Side-chain swaps in a nanobody designed against a Sphingomonas VOC domain-containing protein

The target is a VOC domain-containing protein from Sphingomonas, or possibly one domain of it: MAVQLSKPQIDVGMIATDIEHALRFYRDLLGFVEVGEVDLPGICHIRRLQCGETIFRIVVPAAVPDQRAHTGAYDAETGLRYLTLTVTNLAEIVASAQAAGYPVPFPPKELRPGVMSAQIADGQGVTVELMQIEPQP

The binder is a nanobody (VHH) with this starting sequence: QVQLQESGGGLVQPGGSLRLSCAASGSIKRLDLVGWYRQAPGKQREPVAISITVSVLMYAEPVKGRFTISRDNAQNKVYLQMNSLKPEDTAVYYCWLWNFETNEESWGQGTQVTVSS

In silico complex, binder last:
Amino acid sequence: MAVQLSKPQIDVGMIATDIEHALRFYRDLLGFVEVGEVDLPGICHIRRLQCGETIFRIVVPAAVPDQRAHTGAYDAETGLRYLTLTVTNLAEIVASAQAAGYPVPFPPKELRPGVMSAQIADGQGVTVELMQIEPQP
Amino acid sequence: QVQLQESGGGLVQPGGSLRLSCAASGSIKRLDLVGWYRQAPGKQREPVAISITVSVLMYAEPVKGRFTISRDNAQNKVYLQMNSLKPEDTAVYYCWLWNFETNEESWGQGTQVTVSS
Repeated sequence: MAVQLSKPQIDVGMIATDIEHALRFYRDLLGFVEVGEVDLPGICHIRRLQCGETIFRIVVPAAVPDQRAHTGAYDAETGLRYLTLTVTNLAEIVASAQAAGYPVPFPPKELRPGVMSAQIADGQGVTVELMQIEPQP
Repeated sequence: QVQLQESGGGLVQPGGSLRLSCAASGSIKRLDLVGWYRQAPGKQREPVAISITVSVLMYAEPVKGRFTISRDNAQNKVYLQMNSLKPEDTAVYYCWLWNFETNEESWGQGTQVTVSS
């Protein structure tokens, strides 16, 4: 028996140690909309961002984790290593990421007619794949 | 408008256990971010245990391994199981809710927990 979703999107939780670094990438560069903030002294700080219908939660624990995500290639470690955003402004986003100093492991490239792809990195262990698919006539 | 009502506090000896309950009522579809705070005499109110989702739970260091938060979204109830209680856990315990749609918090009236030999 498969899940029967009451909400058609996956929400995402990210553990971070530097909230301002995470916000510069997801809120300021990618334009995720900030929809909530809660500070729980001694436990954590929570920022809720929204991308489309998906909630992207950034949680900063008060007790700093001993291990940090590697910032290398998305396939250098097992686990959830990347997210995919399908967008209409891929080249502009990549240019903005590059100008802001973020890694661009995969520059914009047409994979097949009407399908562009690129990869940028958040500097905190997550690769963001960007896809742009032209509408069919 | 959400109302929160705690129960289950009382007097217990060191090493004992108590289970706090909180009933949420009013204009609420589901529990969002919920938790428990406490305030000891002469100290500031502090968060103790937080349920971000049903299974994503976080605790203050002094209570890790001894306290367990849980919730029943169908009945709009939140629980705090407190084991291995110490005199330092003596405080008024408050149920707390954050509603992300309204960006408003709600507080219960508090229930006294006293740990004394």

The site lies on several target strands and their adjoining loops. In the starting design, target Val38, Leu40, Ile43, Ile46 and Val59 form a hydrophobic surface, which the binder covers with all three complementarity-determining regions (CDRs) and with framework residues Tyr37, Pro47 and Ala60. Residues are numbered sequentially along each chain, without an antibody numbering scheme. All structures and effects described here are computed predictions, plausible but untested by experiment.

The first mutant, Phe100Gln in CDR3, is predicted to bind better than the starting design and becomes the running best. The phenylalanine lies against target Gly36, Val38 and Arg48, whereas the glutamine has no stable partner in this model. Binder Ile50 also loses touch with target Ile43, and binder Trp96 with target Leu40. A polar amide may suit the neighbourhood of the arginine, but these lost contacts do not explain the gain.

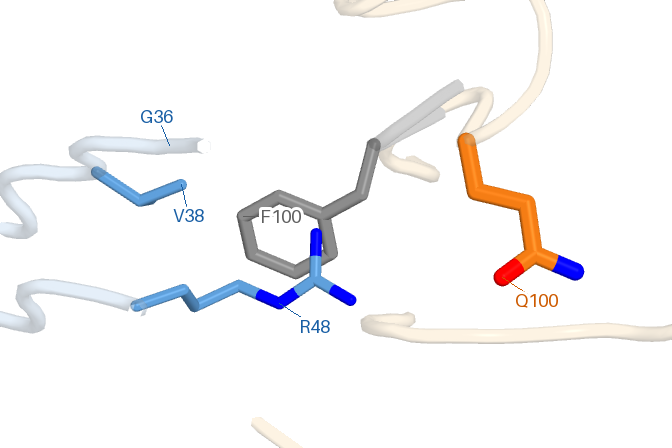
Phe100Gln, with the old side chain in gray, the new one in orange and target Gly36, Val38 and Arg48 in blue. Dashes in these pictures mark polar contacts in a single prediction; the text counts only contacts that most of the models share.

Ile52Leu, in CDR2, is predicted to impair binding and is set aside. Binder Ile52 rests on target Ile46 and Val59, and with leucine there the complex cannot be modelled with confidence. The two side chains are equal in size and similarly hydrophobic, which suggests that this patch is sensitive to shape.

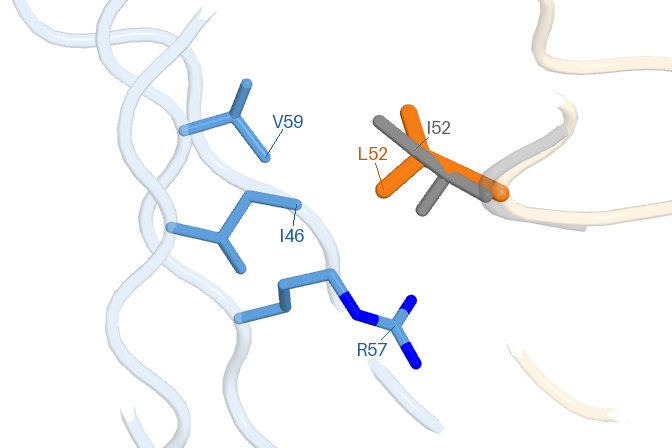
Ile52Leu, shown with target Ile46, Arg57 and Val59.

Another CDR2 swap, Met58Ile, is predicted to bind far worse than the running best. The methionine reaches target Cys44 and Pro61, while the mutant has no reliable placement. A shorter, branched side chain may be unable to follow the path of the flexible methionine, which is retained.

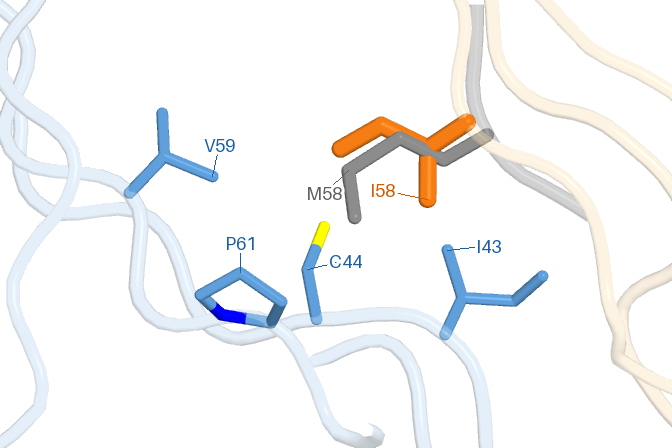
Met58Ile, shown with target Ile43, Cys44, Val59 and Pro61.

For Ile52Val/Tyr59His, both in CDR2, the prediction is much worse binding, and neither swap is kept. Valine removes a carbon from the side chain that meets target Ile46 and Val59, and histidine replaces a tyrosine that only grazes target Ile43. Poorer hydrophobic packing is a plausible cause, but no dependable structure emerges, and the two effects cannot be separated.

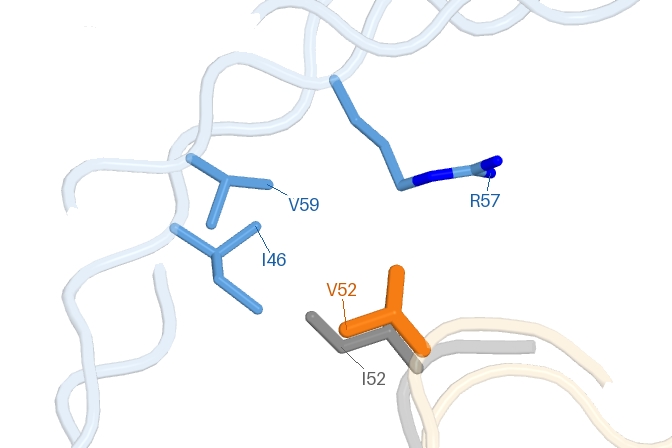
Ile52Val, shown with target Ile46, Arg57 and Val59.

On its own, Tyr59Asn is predicted to impair binding, so the tyrosine stays. Its marginal contact with target Ile43 hardly accounts for the loss, and the mutant's position on the target is uncertain. The aromatic ring may instead help support the binder's own structure next to Met58.

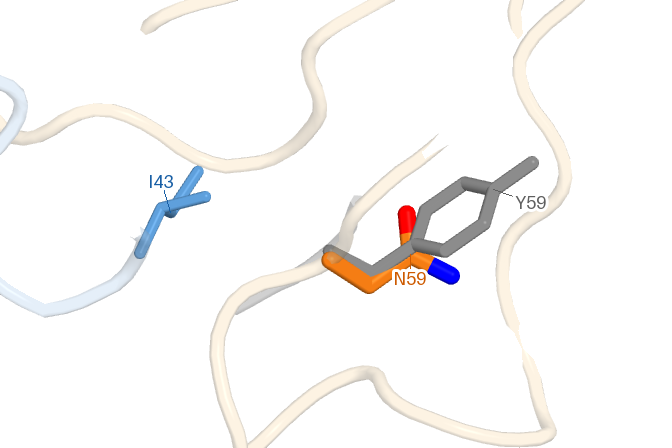
Tyr59Asn, shown with target Ile43.

The CDR2 pair Ile50Thr/Tyr59His is predicted to impair binding severely and is discarded. Binder Ile50 sits against target Leu40, where the hydroxyl of a threonine could be costly to bury, although there is no trustworthy model of the new contacts. Since Tyr59His appears both here and alongside Ile52Val, it could contribute to both large losses.

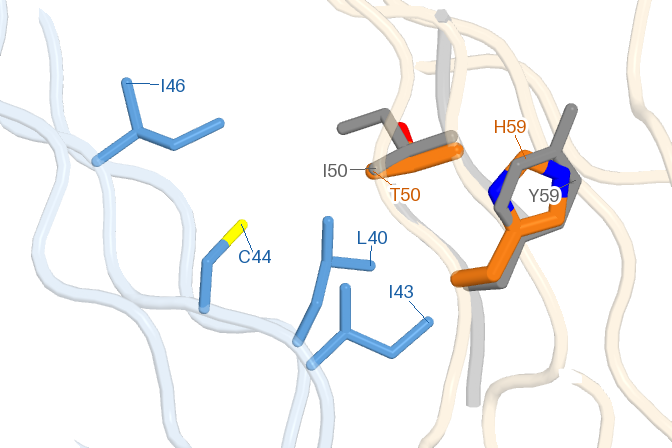
Ile50Thr/Tyr59His, shown with target Leu40, Ile43, Cys44 and Ile46.

Leu33Val/Ile52Leu is predicted to bind far worse, leaving the running best unchanged. Binder Leu33, in CDR1, spans target Val38 and Ile46, and binder Ile52 also touches Ile46. The mutant cannot be placed reliably. Its loss exceeds that of Ile52Leu alone, suggesting that shortening residue 33 further disturbs the same hydrophobic patch.

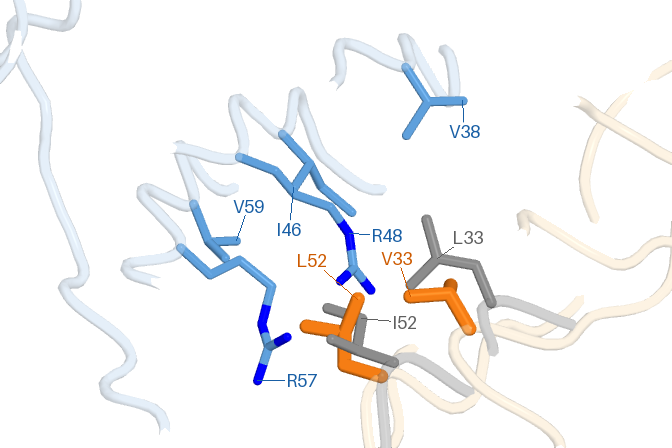
Leu33Val/Ile52Leu, shown with target Val38, Ile46, Arg48, Arg57 and Val59.

With Arg30Asn in CDR1, predicted binding is essentially unchanged. Neither side chain holds a lasting contact with the target in this background, which is consistent with the neutral result. The swap is not carried forward.

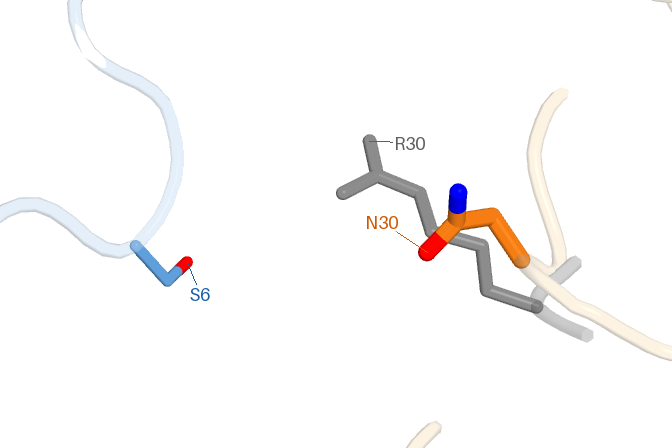
Arg30Asn, shown with target Ser6.

Leu31Arg/Ile50Val/Asn103Gln, with one swap in each CDR, is predicted to improve binding greatly and becomes the running best. Binder Leu31 has no steady partner, but Arg31 forms a salt bridge with target Asp11, makes a backbone hydrogen bond to Arg48, hydrogen-bonds to the backbone of Glu53 and lies against Ile55. Arginine suits such a setting because it carries a charged tip on a long, partly hydrophobic stem. Binder Val50 keeps the contact with target Leu40. Where binder Asn103 only brushes target Val35, the longer Gln103 rests on it and hydrogen-bonds to its backbone.

Other contacts shift too. Binder Arg30 gains a salt bridge to target Asp11, while binder Asp32 loses one to target Arg48, and binder Met58 and Trp96 meet target Val59 and Leu40, respectively. The network around Arg31 is an attractive explanation, but the gain belongs to the three swaps together.

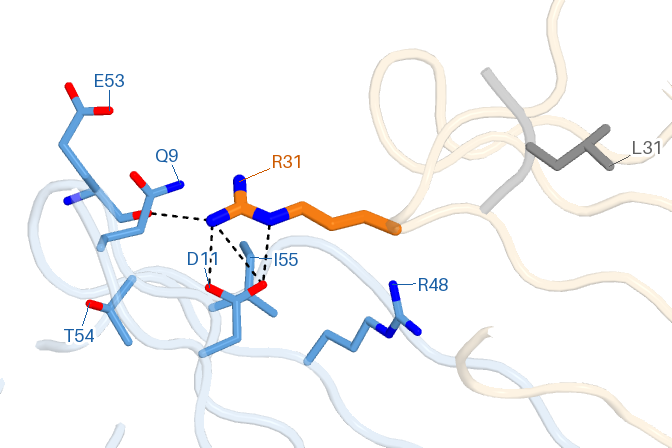
Leu31Arg, with the old binder laid onto the new pose, shown with target Gln9, Asp11, Arg48, Glu53, Thr54 and Ile55.

In this new background, Ile52Thr is predicted to bind far worse and is rejected. Threonine keeps the branching of isoleucine but is smaller and offers a hydroxyl to the nonpolar target Ile46 and Val59. No convincing arrangement of the complex is found. Taken with the leucine and valine mutants, this suggests that position 52 depends on the size, shape and hydrophobicity of isoleucine together.

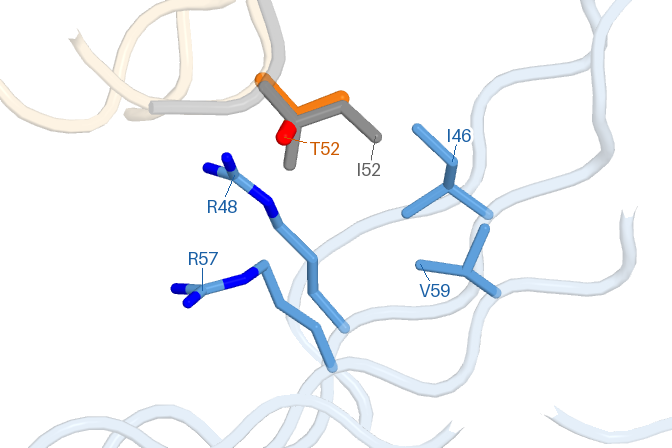
Ile52Thr, shown with target Ile46, Arg48, Arg57 and Val59.

Tyr59Val/Gln100Trp/Gln103Leu is predicted to impair binding and is not adopted. In the running best, binder Gln100 now hydrogen-bonds to target Arg48 and the backbone of Val35. Tryptophan trades these bonds for broad packing across target Gly36, Glu37, Val38, Ile46 and Arg48. Binder Leu103 loses the glutamine's hydrogen bond and only skims target Val35 and Gly36, and residue 59 remains in faint contact with target Ile43. In CDR1, Arg30 loses its salt bridge, and Arg31 its hydrogen bonds to target Arg48 and Glu53. The added hydrophobic surface apparently fails to repay the lost polar contacts, though removing Tyr59 may also matter.

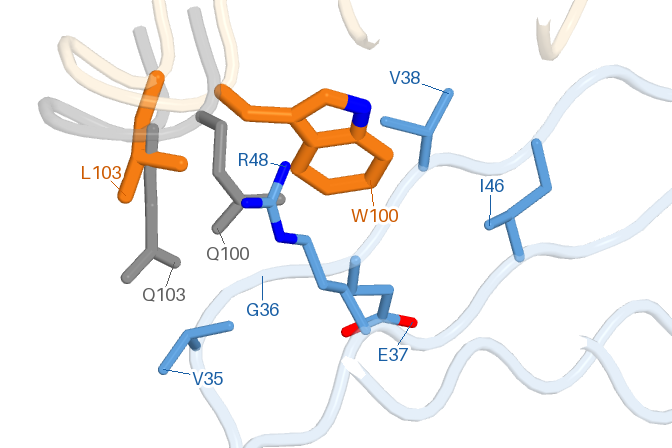
Gln100Trp/Gln103Leu, shown with target Val35, Gly36, Glu37, Val38, Ile46 and Arg48.

Much worse binding is predicted for Arg31Trp/Trp98Thr, and the running best stands. Binder Trp31 keeps none of the arginine's contacts, and Thr98 in CDR3 no longer covers target Gly36, Val38 and Arg48 as the tryptophan does. The salt bridge from binder Arg30 disappears, along with some packing by Leu33 and Met58. Binder Asp32 forms salt bridges with target Arg48 and Arg57, but these seem not to compensate. Either swap, or both, could be responsible.

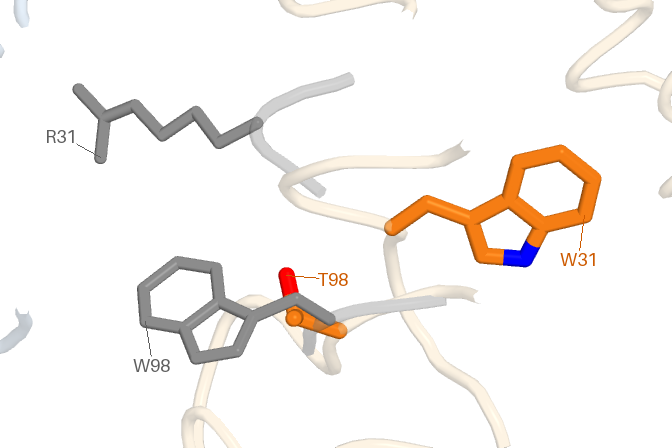
Arg31Trp/Trp98Thr, with the old binder laid onto the new pose and no target residue close enough to be drawn.

Leu57Val/Asn99Ser, in CDR2 and CDR3, is predicted to bind better and takes over as the running best. Neither position engages the target steadily before or after the swaps, and binder Met58 loses its contact with target Val59, so the interface offers no explanation. The smaller side chains might act indirectly through the conformation of the loops.

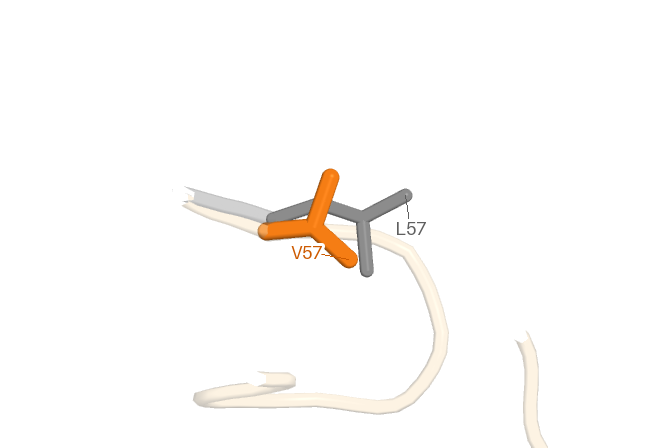
Leu57Val, with no target residue close enough to be drawn.

Arg31Gln/Thr53Gln is predicted to bind worse and is dropped. Binder Gln31 retains the backbone hydrogen bond to target Arg48, but meets Asp11 with a hydrogen bond in place of a salt bridge and loses Glu53 and Ile55. In CDR2, Gln53 settles against target Arg57, which the threonine scarcely reaches. Meanwhile, binder Arg30 loses its bridge to target Asp11, and binder Leu33 its packing against target Ile46 and Arg48. The pattern suggests that charge and reach matter at position 31, although that swap is not tested alone.

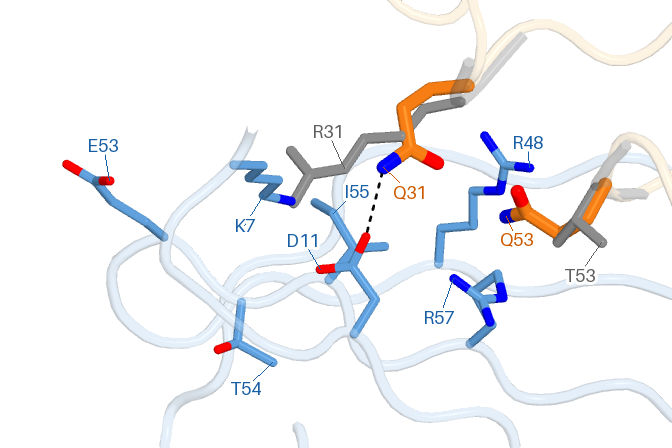
Arg31Gln/Thr53Gln, shown with target Lys7, Asp11, Arg48, Glu53, Thr54, Ile55 and Arg57.

Val34Ala, in CDR1, is predicted to leave binding about the same and is not retained. Although it adjoins binder Leu33, this position makes no persistent target contact as either valine or alanine.

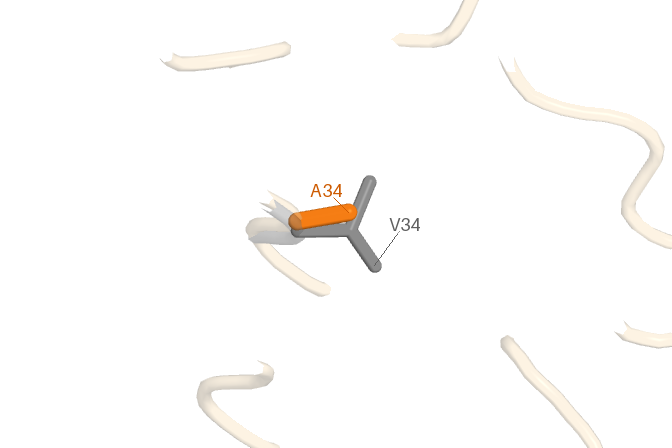
Val34Ala, with no target residue near enough to be shown.

The best design overall carries Leu31Arg/Ile50Val/Leu57Val/Asn99Ser/Phe100Gln/Asn103Gln. It is predicted to bind far better than the starting design, and its interface is modelled with moderate confidence. Its sequence is: QVQLQESGGGLVQPGGSLRLSCAASGSIKRRDLVGWYRQAPGKQREPVAVSITVSVVMYAEPVKGRFTISRDNAQNKVYLQMNSLKPEDTAVYYCWLWSQETQEESWGQGTQVTVSS

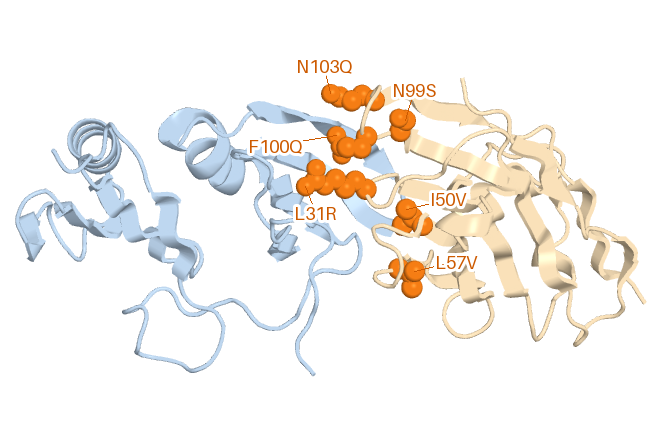
The whole final complex, with the target in pale blue, the binder in pale orange and the side chains that differ from the start as orange spheres.

Against this target, the predictions favor a closely fitted hydrophobic centre. Binder Leu33, Trp96 and Trp98 cover target Val38, while binder Tyr37, Pro47, Val50 and Ala60 meet the stretch from target Leu40 to Ile43. Isoleucine is preferred at binder position 52, against target Ile46 and Val59, and methionine at 58, against target Cys44 and Pro61. Position 50 appears to accept isoleucine or valine, and Tyr59 seems worth keeping despite its slight contact.

Around this centre, the predictions favor long polar side chains: arginines at binder positions 30 and 31 facing target Asp11, and glutamines at 100 and 103 bonding to the backbone of target Val35. Val57 and Ser99 are favored as a pair, for reasons the contacts do not reveal. The clearest things to avoid are a change of shape at 52 or 58 and a small polar residue at 52 or 59. The combined mutants also argue, less directly, against shrinking Leu33 or Trp98, placing threonine at 50, removing the charge at 31, and exchanging the hydrogen bonds of CDR3 for hydrophobic bulk.